# Editing a minibinder against a DUF218 protein

The target was a DUF218 domain-containing protein from Cyanophyceae.

Target sequence: MTALSGLIGSGCMIFGLPCLPPIIASPSTREPQAILVLGGSPSREKFAAQFALQHPQLPIFVSSGSPEEYAKYVFDRAGVDRSRIHLDYRAVDTVSNFTIMVKELQKRNITDVYVITSDFHMPRALVIGKIVLGSRGIEMYPVTIPSSIKSESPTKSLRDGLRSVFWLVTGS

Starting binder: QRDSLTKAEREQMKKDMAKVLDIMVANPGSGKKHNAAGDEQEKKLEKLITNEAVALDLMLEFTPEYAKAHA

All structures, and every verdict on whether an edit changed binding, were computed rather than measured.

## Round 1: Thr63 to Asp

Against the starting design, the first incumbent, the binder edit Thr63 to Asp likely lost on binding by a wide margin. Thr63, in helix 3, had rested against the target's Ile131 and Val165, whereas the variant could not be placed reliably. Burying a charge among nonpolar side chains is costly, which may explain the loss.

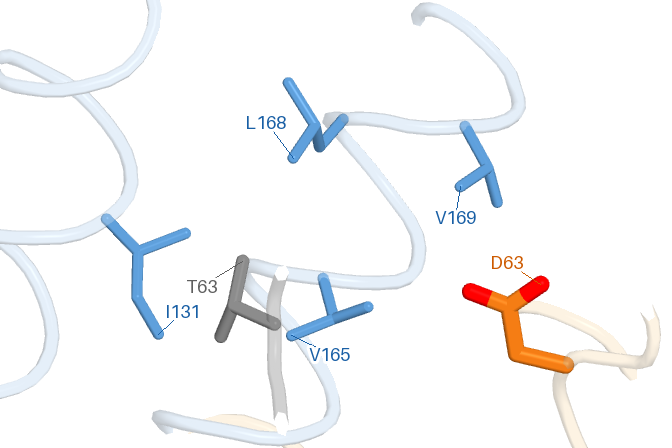
Thr63 to Asp overlaid on the earlier pose near target Ile131, Val165, Leu168 and Val169, with the old side chain gray, the new one orange and target residues blue. In every panel, a dashed line is a polar contact in that particular model; the description keeps to bonds found in a majority of the models.

## Round 2: Ala55 to Leu

The Ala55 to Leu variant was predicted to bind better and became the incumbent. Alanine at this helix 3 position had made no lasting contact. Leucine reached the target's Ser157 and Leu158, and the neighboring binder residue Leu56 picked up target Leu126. The larger hydrophobic side chain probably filled space that alanine had left open.

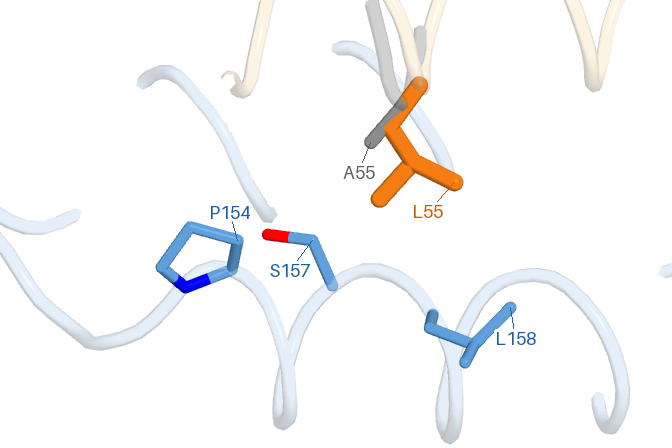
Ala55 to Leu beside target Pro154, Ser157 and Leu158.

## Round 3: Met59 to Ser

Built from the incumbent, the Met59 to Ser variant was modelled as much the weaker binder. Met59, in helix 3, had lain against target Gly161 and Leu162. Serine only grazed target Ile131, and the binder shifted. Glycine leaves room on a helix surface for a partner's side chain, and short, polar serine presumably could not fill it.

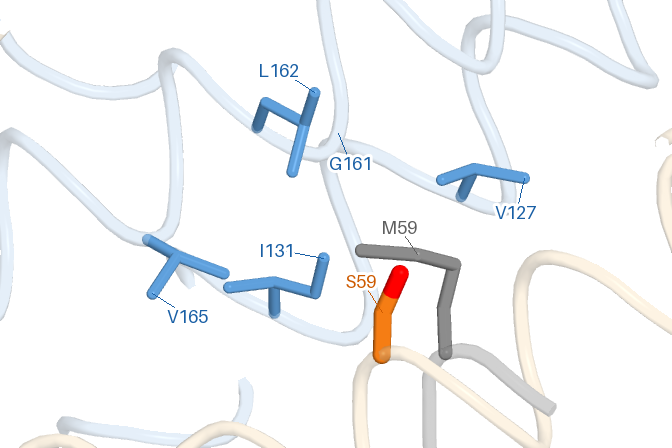
Met59 to Ser with target Val127, Ile131, Gly161, Leu162 and Val165.

## Round 4: Met59 to Thr and Thr63 to Leu

For Met59 to Thr with Thr63 to Leu, the computed binding verdict was strongly unfavorable. Thr59 met target Ile131 in place of Gly161 and Leu162, while Leu63 kept target Val165 and added Leu168. Binder Leu56 and Tyr66 lost target Leu126 and Val165, respectively. Shortening residue 59 was a plausible cause, given round 3, but the two edits were not separated.

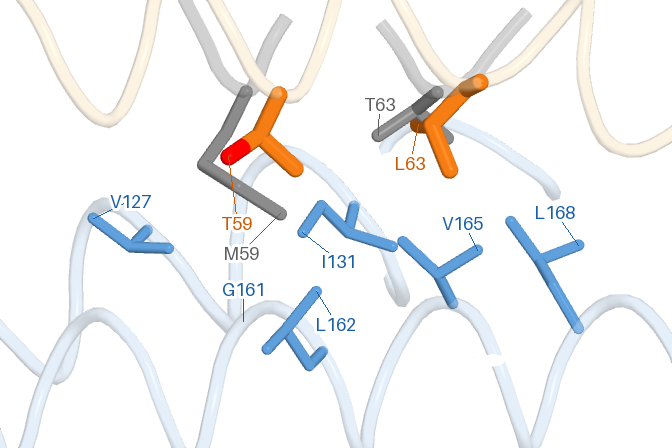
Met59 to Thr and Thr63 to Leu among target Ile131, Gly161, Leu162, Val165 and Leu168.

## Round 5: Leu45 to Phe and Asn51 to Gly

The Leu45 to Phe and Asn51 to Gly variant came out this way: it was predicted to bind far worse. Leu45 in helix 2 had only brushed target Leu158, as Asn51 in the following loop had brushed target Pro154. No dependable bound arrangement emerged. Such light contacts did not explain the loss, though a bulky ring or a looser loop might have disturbed the binder's shape.

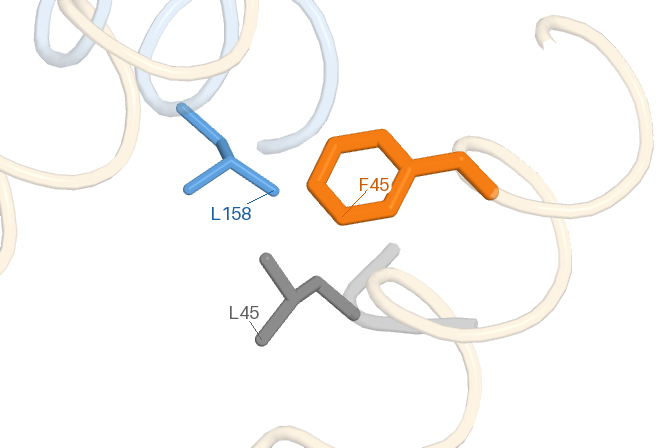
Leu45 to Phe overlaid on the earlier pose near target Leu158.

## Round 6: Leu21 to Lys and Lys32 to Tyr

With Leu21 to Lys and Lys32 to Tyr, the binder was expected to grip the target far less well. Leu21 in helix 1 had nestled among target Leu162, Val165 and Phe166, while Lys32 in helix 2 had no regular partner. The variant's placement was uncertain. A charge on that hydrophobic patch seemed the likelier culprit, although neither edit was tried alone.

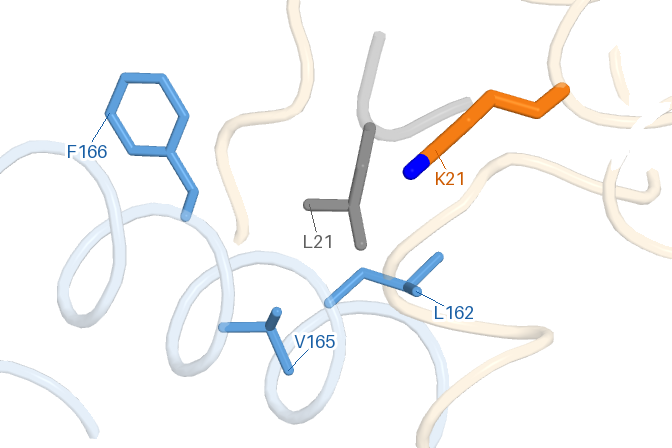
Leu21 to Lys overlaid on the earlier pose near target Leu162, Val165 and Phe166.

## Round 7: Ile49 to Val and Leu55 to Ala

Against the incumbent, Ile49 to Val with Leu55 to Ala lost on predicted binding. In the loop, Ile49 had skimmed target Pro154, and valine skimmed Thr155 and Leu158 as well. Ala55 gave up the packing against target Ser157 and Leu158, and binder Leu56 lost target Leu126. This reversed the gains of round 2, which could account for the result without any effect from valine.

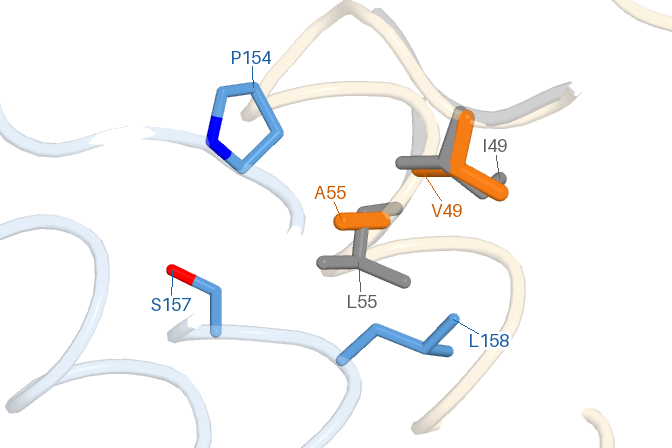
Leu55 to Ala and Ile49 to Val beside target Pro154, Ser157 and Leu158.

## Round 8: Leu56 to Met

The Leu56 to Met variant was predicted to bind about as well as the incumbent, which stayed. Both side chains reached from helix 3 to target Leu126, Val127 and Lys130, although binder Leu60 lost touch with Lys130. The site apparently accepted either hydrophobic residue of this size.

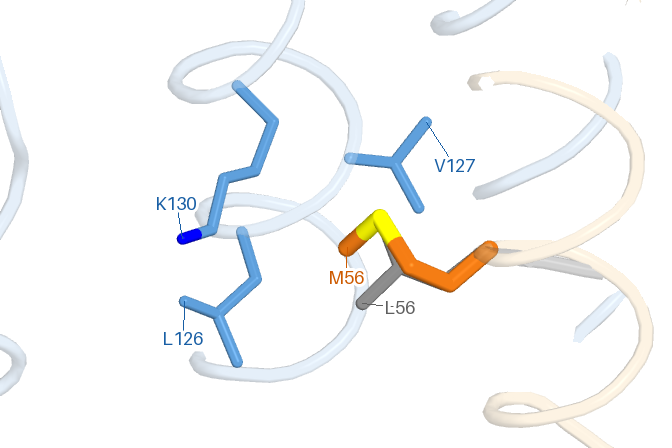
Leu56 to Met with target Leu126, Val127 and Lys130.

## Round 9: Leu21 to Met

Built from the incumbent, the Leu21 to Met variant was modelled as neither stronger nor weaker, and was not kept. Methionine preserved the contacts with target Leu162, Val165 and Phe166, while binder Tyr66 slipped off Val165. Together with round 6, this suggested that nonpolar character mattered more here than exact shape.

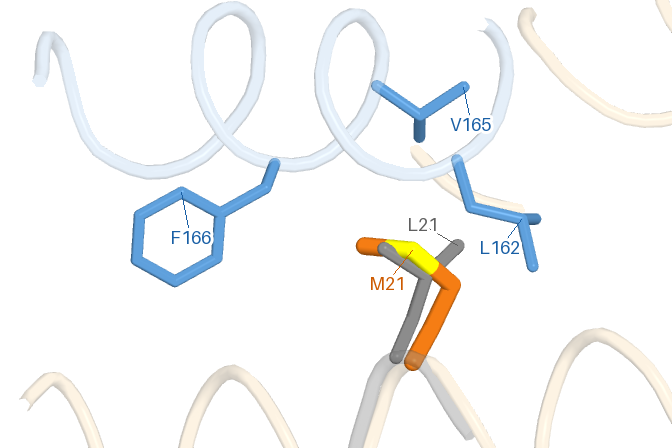
Leu21 to Met with target Leu162, Val165 and Phe166.

## Round 10: Phe62 to Gly

For Phe62 to Gly, the computed binding verdict was sharply unfavorable. Phe62 had made only glancing contact with target Val165, yet without it the binder had no trustworthy position. That contact alone was too slight to explain the result. The ring may have supported the binder's own core, and flexible glycine may have destabilized helix 3.

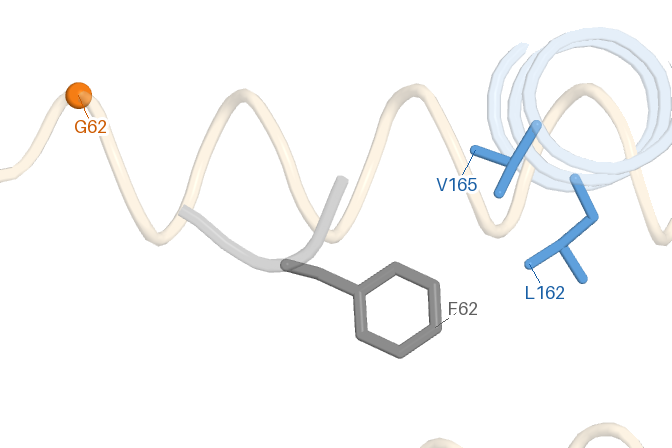
Phe62 to Gly overlaid on the earlier pose near target Leu162 and Val165.

## Round 11: Thr50 to Pro and Glu65 to Asp

The prediction for Thr50 to Pro with Glu65 to Asp ran as follows: it bound better, so both edits joined Leu55 in the incumbent. Loop residue 50 still only grazed target Pro154, and residue 65 in helix 3 still had no steady partner. Elsewhere, binder Gln1 and Ile49 settled onto Pro154, and binder Leu45 onto target Leu158. Proline restricts the backbone and may have held the loop in a helpful shape, but its share of the gain was not isolated here.

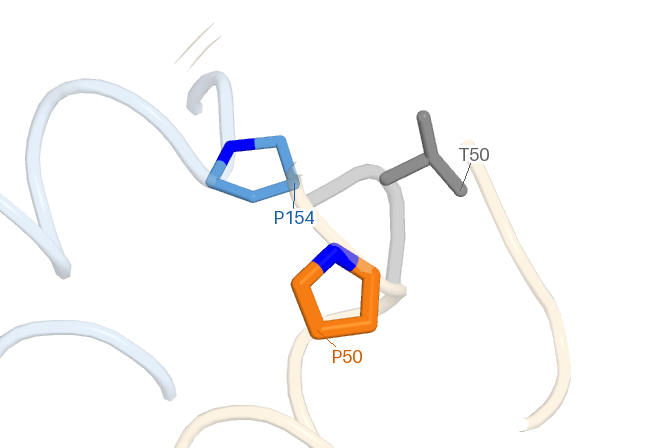
Thr50 to Pro beside target Pro154.

## Round 12: Leu21 to Met and Gly38 to Leu

With Leu21 to Met and Gly38 to Leu, the binder's predicted grip weakened. Met21 kept leucine's partners, and Leu38 in helix 2 reached target Arg159, where glycine had made no steady contact. Binder Gly31 and Lys33 gained backbone hydrogen bonds to Arg159, and binder Met24 gained target Leu162. However, binder Glu46 lost its salt bridge to Arg159, and binder Gln1 and Ile49 left target Pro154. Since Leu21 to Met had been neutral earlier, Leu38 was the likelier cause. New contacts did not guarantee a better design.

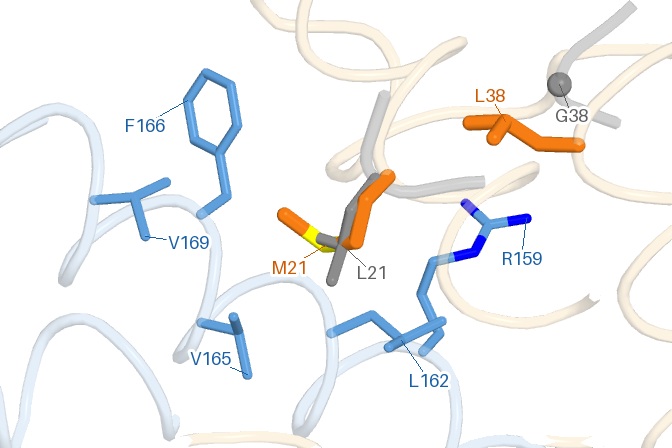
Leu21 to Met and Gly38 to Leu with target Arg159, Leu162, Val165 and Phe166.

## Round 13: Pro50 to Asn

Against the incumbent, Pro50 to Asn lost on computed binding. Either residue only brushed target Pro154, but the contacts that binder Gln1, Leu45 and Ile49 had gained in round 11 disappeared. Because Asp65 was still present, this supported a role for proline itself, probably in positioning its neighbors.

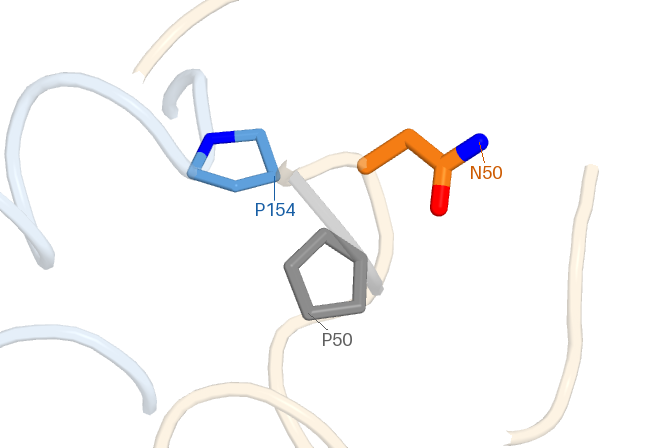
Pro50 to Asn beside target Pro154.

## Round 14: Ile49 to Asn

The Ile49 to Asn variant was predicted to bind far worse. From the loop, Ile49 had pressed against target Pro154, Thr155 and Leu158, whereas the variant yielded no convincing complex. Asparagine's polar amide probably suited this largely nonpolar surface poorly.

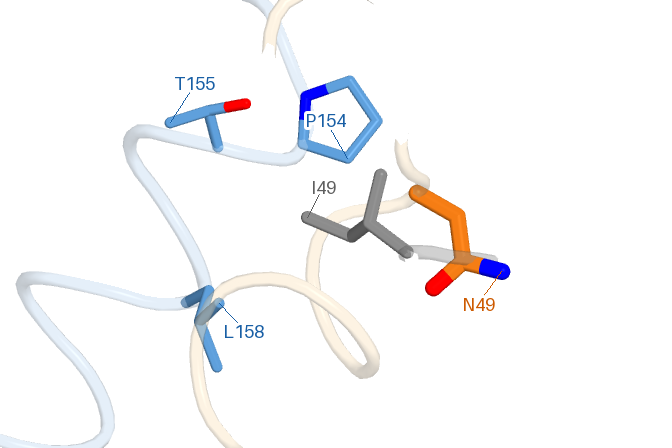
Ile49 to Asn overlaid on the earlier pose near target Pro154, Thr155 and Leu158.

## Round 15: Ser30 to Asp

Built from the incumbent, the Ser30 to Asp variant was modelled as the stronger binder and replaced it. Neither residue, in the loop before helix 2, held a target contact. Elsewhere, binder Met24 gained target Arg163, binder His34 gained target Phe166, and binder Asp39 took over the salt bridge to target Arg159 from binder Glu46. Glu46 also left target Thr155, and binder Leu45 left target Leu158. The benefit seemed indirect, perhaps a change in how helix 2 sat.

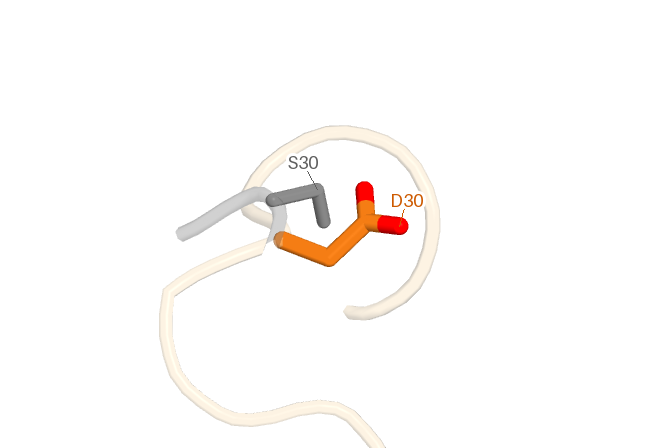
Ser30 to Asp, with no target residue near enough to draw.

## The resulting design

The best design overall carried Ser30 to Asp, Thr50 to Pro, Ala55 to Leu and Glu65 to Asp. It was predicted to bind far better than the start, with a confidently modelled interface.

Final binder: QRDSLTKAEREQMKKDMAKVLDIMVANPGDGKKHNAAGDEQEKKLEKLIPNEAVLLDLMLEFTPDYAKAHA

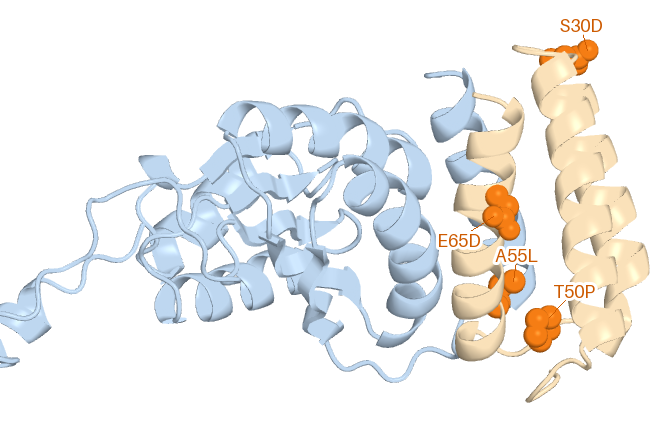
The final complex, with the target pale blue, the binder pale orange and side chains that differ from the start as orange spheres.

## What this target wants

The predictions favored hydrophobic cover for the target's helical surface. Binder position 21 took leucine or methionine against target Leu162, Val165 and Phe166, and position 56 took either against target Val127 and Lys130. Binder Ile49 and Leu55 covered target Pro154 and Leu158, while the binder's long Met59 lay over target Gly161. Acidic binder residues Asp39 and Glu42 paired with target Arg159, though neither was edited.

The predictions also favored binder residues with little or no direct contact: Asp30, Pro50 and Phe62. They disfavored aspartate at 63, asparagine at 49 or 50, short side chains at 55 or 59, and glycine at 62. Lysine at 21, leucine at 38, and phenylalanine at 45 with glycine at 51 also looked worth avoiding, though that evidence came only from paired edits.